User: What is the target, and where does the binder sit on it?

Reply: It is a DUF2384 domain-containing protein from Sanguibacter suaedae, possibly just one domain of it. The modelled site is mostly helical, joining both ends of the chain with a middle stretch. All structures and effects here come from comparing computed models, not from measurement.

User: The target's sequence is: MSISAIVEAHGNTTRMNDHEVARRLVNHLGATAVAALAGSKDAKAPFRWMKETTPSAGASERMRVAHRVWQVLADGENEHTARAWFVGANPLLGEQSPVLALREGRCTEVLQAATAFLDGSWGA

The starting binder, a nanobody numbered sequentially along its chain, is: QVQLVESGGGLVQAGGSLRLSCAASGITFSINVMAWYRQDPGKQRALVARITGGGRTDYDDSVKGRFTISRDNAKNTVHLQMNSLKPEDTAVYYCNAEDYLFDEEYWGQGTQVTVSS

In silico complex, binder last:
């Protein structure tokens, strides 16, 4: 994928409908992780969000933050590192995983943790 | 307070070279996608060159092979080396920073580049 295509895909998250965001996240992280980060008790909810069902405003926000983080991490590192980052204990999140922090609505903290991770990789 | 400050513009003869610099403060520079845009009078700003935090670059077709974007994450600077300049490169050049995680975008005030025939 060319750099222009990656940058365009990242810039399109805000214009992407909820069904497409859910579909992309399920492809990247799997339905179990998406249900968890979106705050759903139902592991099958992401499959319905991919098609017809509109997620709650809170679930939509959590999924959109996750999608932005995924795009930047996968572009900057690789998909395996991005997946591992989402599920691993994170010291900036009190040793909670980003998936679980998103479930709790800690979206800004997850964005800050992703910034710190990338800054550590790309900074001087 | 975020600031992007361009320098290095000026008047140059066709075929000459200029190096633009942009110093950034108030952002996490390393994770921002940095870019140069240019604007002709009465037109919209057009992308010239872009460089991601990881160093990947993209160029407008009209400048490929003549312009090179680079960044120094330790000094929070981005540069545009402009070689083989043509009169049509005459424009105000703007530094741009975009944080894709927080969905924020910043602009410098611009620097004039004038290429005489």
């Amino acid at each position: 994928m060319s750099i222009s295509a990656i940058v365009e895909a990242h810039g399109n998250t805000t214009r992407m409908n909820d069904h497409e965001v859910a579909r992309r996240l399920v492809n990247h992280l799997g339905a179990t992780a998406v249900a968890a980060l979106a705050g759903s008790k139902d592991a099958k909810a992401p499959f319905r969000w991919m098609k017809e069902t509109t997620p709650s405003a809170g679930a939509s926000e959590r999924m959109r933050v996750a999608h932005r983080v995924w795009q930047v991490l996968a572009d900057g590192e690789n998909e395996h590192t991005a997946r591992a980052w989402f599920v691993g204990a994170n010291p900036l999140l009190g040793e909670q995983s980003p998936v679980l922090a998103l479930r709790e609505g800690r979206c800004t903290e997850v964005l800050q943790a992703a910034t710190a991770f990338l800054d550590g990789s790309w900074g001087a | 307070q975020v600031q992007l400050v361009e320098s290095g513009g000026g008047l140059v003869q066709a075929g000459g070279s200029l190096r633009l610099s942009c110093a950034a403060s108030g952002i996490t520079f390393s994770i921002n996608v940095m870019a140069w845009y240019r604007q002709d009078p009465g037109k919209q700003r057009a992308l010239v060159a872009r460089i991601t935090g990881g160093g990947r670059t993209d160029y407008d077709d009209s400048v490929k092979g003549r312009f090179t974007i680079s960044r120094d994450n330790a000094k929070n600077t981005v540069h545009l080396q402009m070689n083989s300049l043509k009169p049509e490169d005459t424009a105000v050049y703007y530094c741009n920073a975009e944080d894709y995680l927080f969905d924020e975008e910043y602009w410098g005030q611009g620097t004039q580049v004038t290429v005489s025939s």

What does T to D at position 52 of the binder do to affinity?

Reply: It is predicted to reduce it sharply compared with the parent sequence, the best design so far. T52, in the CDR2 loop, has no steady target contact, yet the aspartate variant cannot be docked with confidence. Contacts don't explain this, and the mutation is dropped.

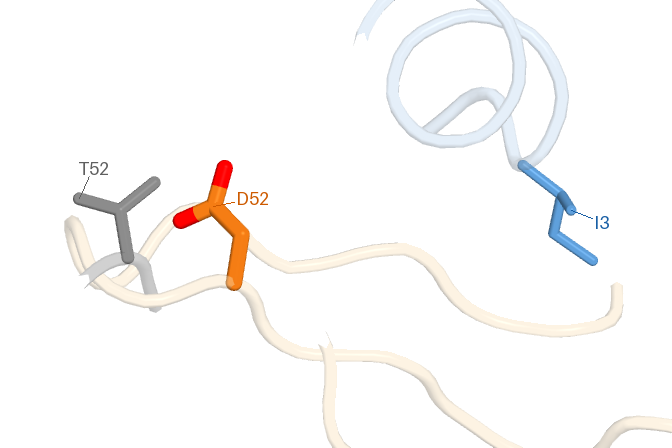
T to D at position 52 with target I3; close-ups show old side chains in gray, new ones in orange and target residues in blue. Only one of the repeated predictions is pictured each time, with dashes for its possible hydrogen bonds; only those that persist from model to model count as bonds in the text.

User: Would G to R at position 53 tighten or loosen the grip?

Reply: Loosen it greatly, the model predicts. This CDR2 glycine only grazes target W122, and arginine leaves no reliable binding arrangement. The loop may lack room for a large side chain, so glycine stays.

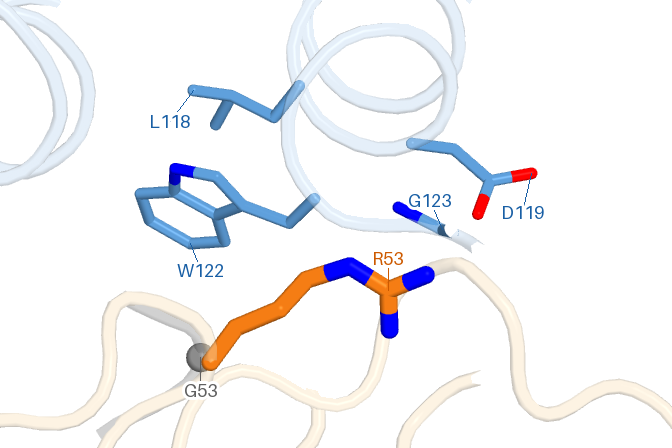
G to R at position 53, laid onto the parent's pose, with target L118, D119, W122 and G123.

User: Would G to I at position 54, with R to W at position 56, disrupt binding?

Reply: Yes, predicted binding is badly disrupted. In CDR2, G54 brushes target W122, while R56 forms a salt bridge with target D75 and a hydrogen bond to its backbone. The variant has no trustworthy pose. Tryptophan cannot replace that charge pairing, but either mutation could be responsible, and neither is kept.

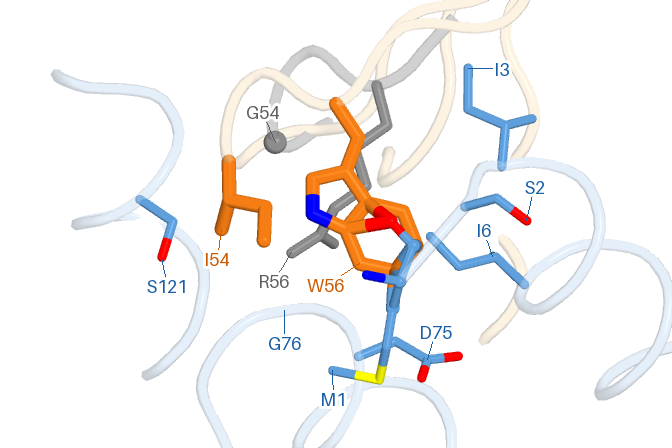
G to I at position 54 and R to W at position 56, with target residues including I3, D75 and G76.

User: Is binding lost with I to V at position 31 and D to N at position 99?

Reply: No, predicted binding is gained. In CDR1, I31 rests against target L118 and D119, and the smaller valine adds T115. Position 99, in CDR3, has no steady contact either way, and binder R50 leaves target V7. A snugger fit or one less negative charge may help, but the effects can't be separated. Both mutations enter the parent sequence.

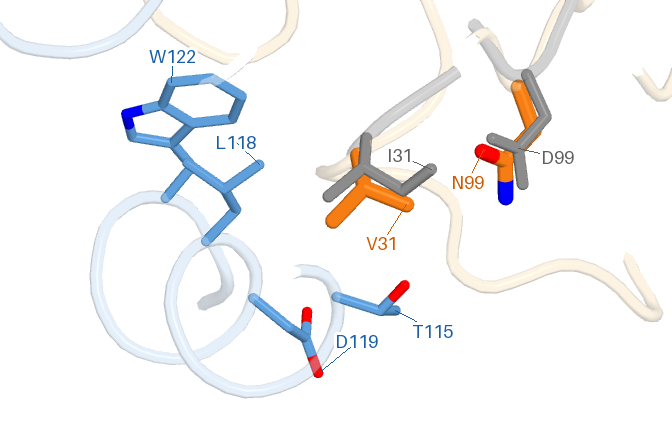
I to V at position 31 and D to N at position 99, with target T115, L118, D119 and W122.

User: What does S to R at position 30 do to affinity?

Reply: It raises predicted affinity. The CDR1 serine hydrogen-bonds to target D119 and lies against W122. Arginine instead forms a salt bridge with E77, hydrogen-bonds to the backbones of G76 and L118, and presses against L118. Its reach and charge seem to suit this patch.

The pose shifts, and binder T52 and the G54 backbone gain hydrogen bonds to target D75. Binder V31 loses target D119, and framework N73 loses its bond to the backbone of target W122. R30 is carried forward.

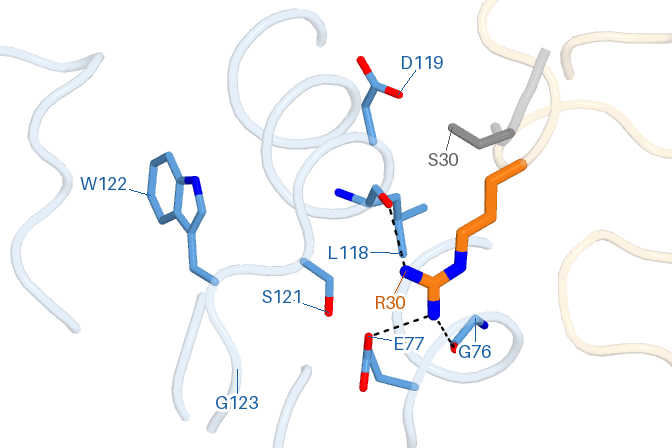
S to R at position 30, with target residues including G76, E77, L118 and D119.

User: Would D to E at position 103 tighten or loosen the grip?

Reply: Tighten it, according to the prediction. The CDR3 aspartate has no steady partner, whereas glutamate lies against target R68 and forms a salt bridge with it. One extra methylene apparently brings the charge within reach. The backbone of binder Y100 also gains a hydrogen bond to R68, while binder D58 leaves target I3. E103 joins the parent sequence.

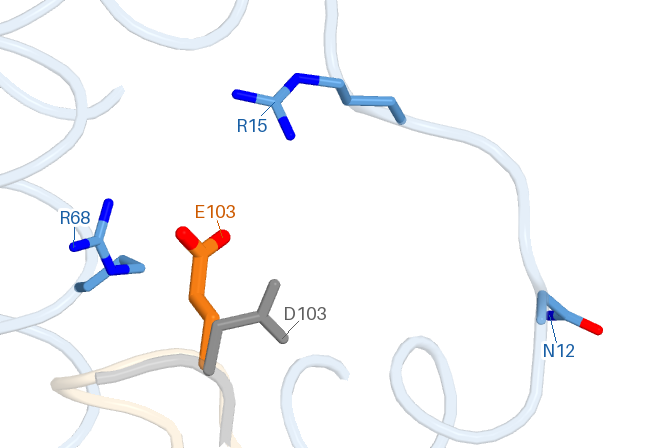
D to E at position 103, with target N12, R15 and R68.

User: Would T to Y at position 52 disrupt binding?

Reply: Yes, severely, in the model. T52 now nestles against target V7 and D75 and hydrogen-bonds to D75. Tyrosine keeps only the packing against D75, and the pose moves. Binder R50 loses V7 and R56 loses its bond to the D75 backbone, though E103 gains one to target T14. The ring is probably too bulky, and threonine stays.

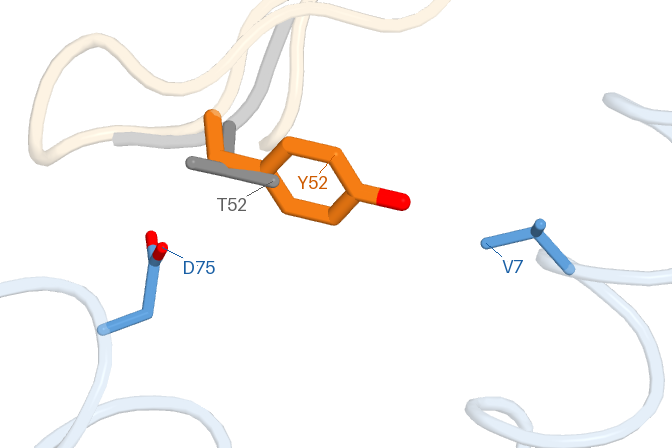
T to Y at position 52, with target V7 and D75.

User: Is binding lost with R to K at position 50 and T to N at position 52?

Reply: Yes, predicted binding declines steeply. Both original CDR2 residues touch target V7, and neither replacement does. N52 still hydrogen-bonds to target D75, but the pose shifts, breaking the bonds from binder R30 to the target L118 backbone and from the binder G54 backbone to D75. One hydrogen bond seems insufficient without the surrounding fit. The blame can't be divided, and both mutations are discarded.

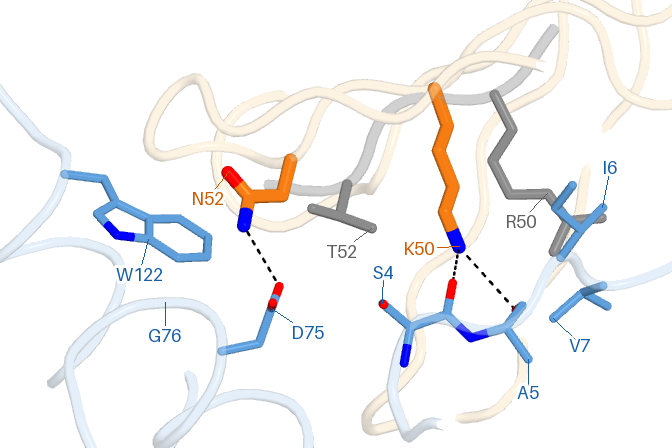
R to K at position 50 and T to N at position 52, with target residues including V7 and D75.

User: What does G to V at position 55 do to affinity?

Reply: It leaves predicted affinity about the same. Neither residue makes steady contact with the target, which may be why this CDR2 position tolerates a side chain. The parent sequence keeps glycine.

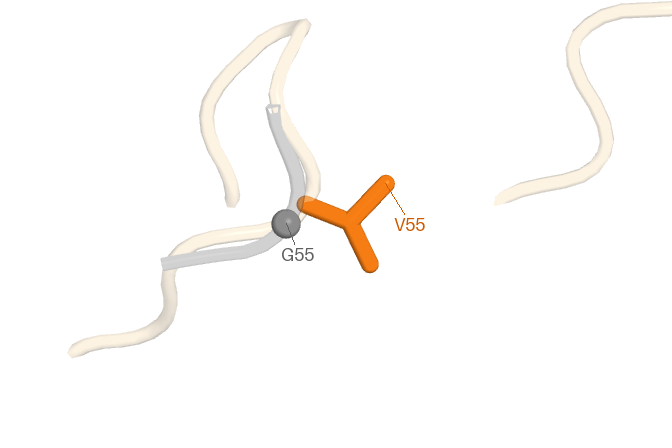
G to V at position 55, with no target residue close enough to draw.

User: Would T to F at position 52 tighten or loosen the grip?

Reply: It is expected to loosen it greatly. Like tyrosine, phenylalanine touches target D75 but gives up threonine's hydrogen bond and its contact with target V7. In the shifted pose, binder L47 reaches target I3 and E103 bonds to target T14, but R56 loses its bond to the D75 backbone and Y100 leaves target H10. Bulk again looks like the problem, and T52 remains.

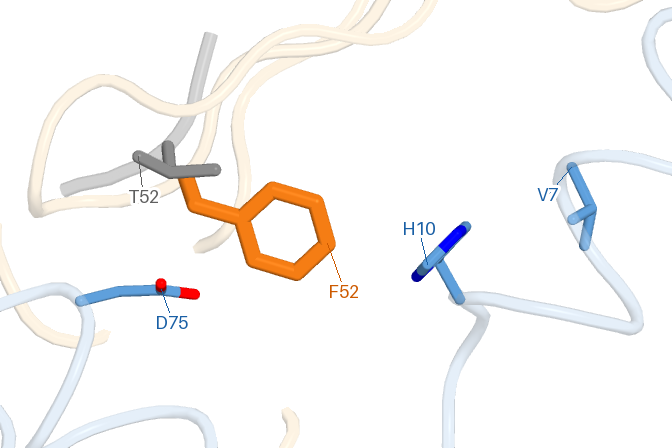
T to F at position 52, with target V7, H10 and D75.

User: Would Y to F at position 100 disrupt binding?

Reply: No, predicted binding looks undisturbed. Both CDR3 rings lie against target H10, and phenylalanine also touches G11. The hydrogen bond to target R68 comes from the binder's backbone and survives, so the hydroxyl appears dispensable. With no clear gain, tyrosine stays.

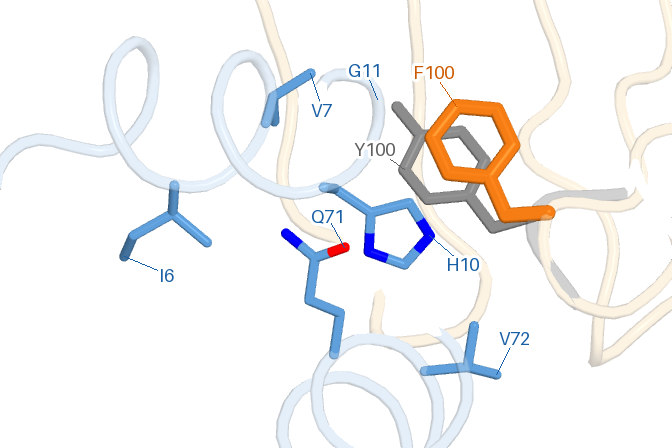
Y to F at position 100, with target residues including V7, H10 and G11.

User: Is binding lost with G to H at position 53?

Reply: Yes, predicted binding declines. Glycine now just skims target D75, while histidine contacts V72 and hydrogen-bonds to D75 through both backbone and side chain. However, binder R30 loses its bond to the target L118 backbone, and R50 loses target V7. As with arginine, a large side chain here may unsettle the wider fit. Glycine is retained.

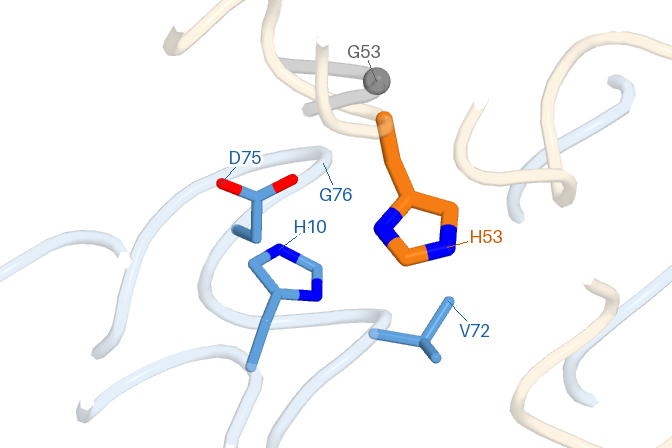
G to H at position 53, with target H10, V72, D75 and G76.

User: What do Y to H at position 100 and E to D at position 103 do to affinity?

Reply: They reduce it, in the prediction. Histidine still meets target H10, but the backbone bond to target R68 disappears. Aspartate loses glutamate's salt bridge and only grazes R68 and T14. That fits the earlier gain from lengthening this side chain, although histidine's share is unknown. Neither is adopted.

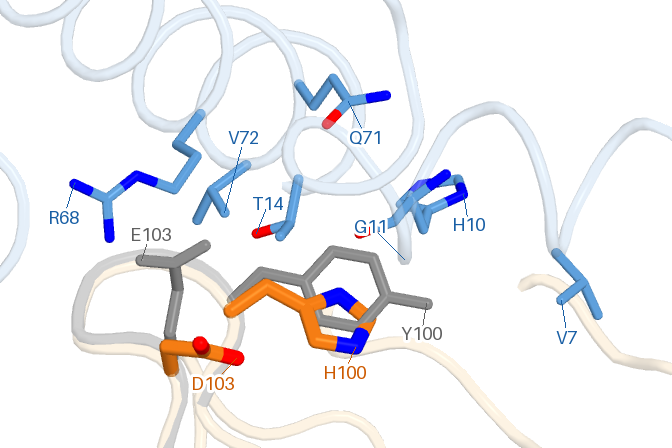
Y to H at position 100 and E to D at position 103, with target residues including H10, T14 and R68.

User: Would G to D at position 54 tighten or loosen the grip?

Reply: Loosen it greatly, as modelled. The glycine backbone hydrogen-bonds to target D75, whereas aspartate puts a negative charge beside that acid, probably repelling it. Binder T52 loses its D75 bond, and V31 leaves target T115 and L118. New contacts from binder T28 to target D119 and from L101 to target R68 don't compensate, so glycine stays.

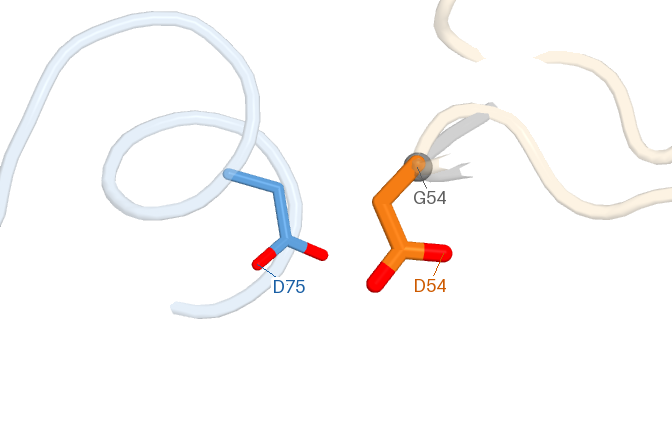
G to D at position 54, with the old binder laid onto the new pose and target D75 shown.

User: Would T to K at position 28, with R to Q at position 30, disrupt binding?

Reply: Yes, predicted binding is heavily disrupted. In CDR1, T28 rests on target T115 and D119; lysine keeps T115 and forms a salt bridge with D119. Glutamine merely brushes D119, giving up arginine's links to target G76, E77 and L118. The pose shifts, and binder R50 loses target V7. Losing arginine is the likelier cause, though lysine isn't tested alone. Both are dropped.

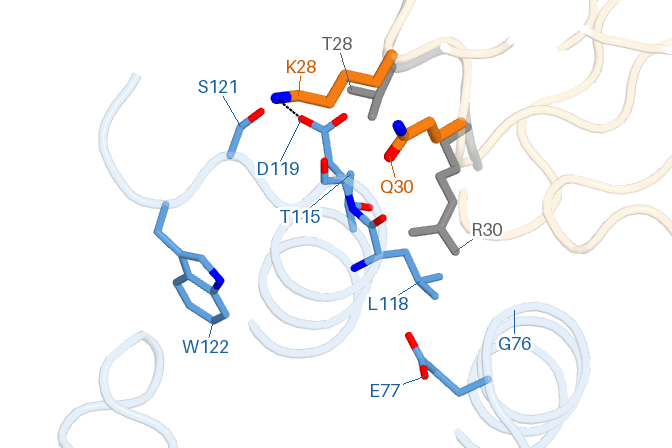
T to K at position 28 and R to Q at position 30, with target residues including E77, T115, L118 and D119.

User: Which design comes out best overall?

Reply: The one carrying R30, V31, N99 and E103. It has a confidently modelled interface and is predicted to bind far better than the start. Its sequence is: QVQLVESGGGLVQAGGSLRLSCAASGITFRVNVMAWYRQDPGKQRALVARITGGGRTDYDDSVKGRFTISRDNAKNTVHLQMNSLKPEDTAVYYCNAENYLFEEEYWGQGTQVTVSS

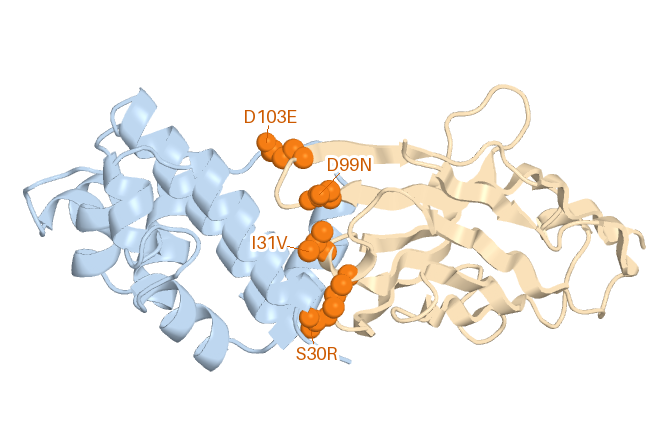
The final complex, with the target pale blue, the binder pale orange and side chains that differ from the start as orange spheres.

User: So what does this target want from a binder?

Reply: The predictions favor long charged side chains around a hydrophobic center. Binder L101 sits against target V69, V72, L111, A114 and T115, with F102 against L111 and Q112, though neither is varied here. Position 100 takes tyrosine or phenylalanine against target H10, and the small T28 and V31 cover the area around target T115.

At the edges, the models favor arginine at 30 for target E77 and nearby backbone, and glutamate at 103 for target R68. Target D75 is held by binder T52, the G54 backbone and R56, while T52 and R50 cover target V7. The predictions argue against replacing the compact threonine at 52, adding bulk at 53, placing an acid beside target D75, or shortening the side chains at 30 and 103.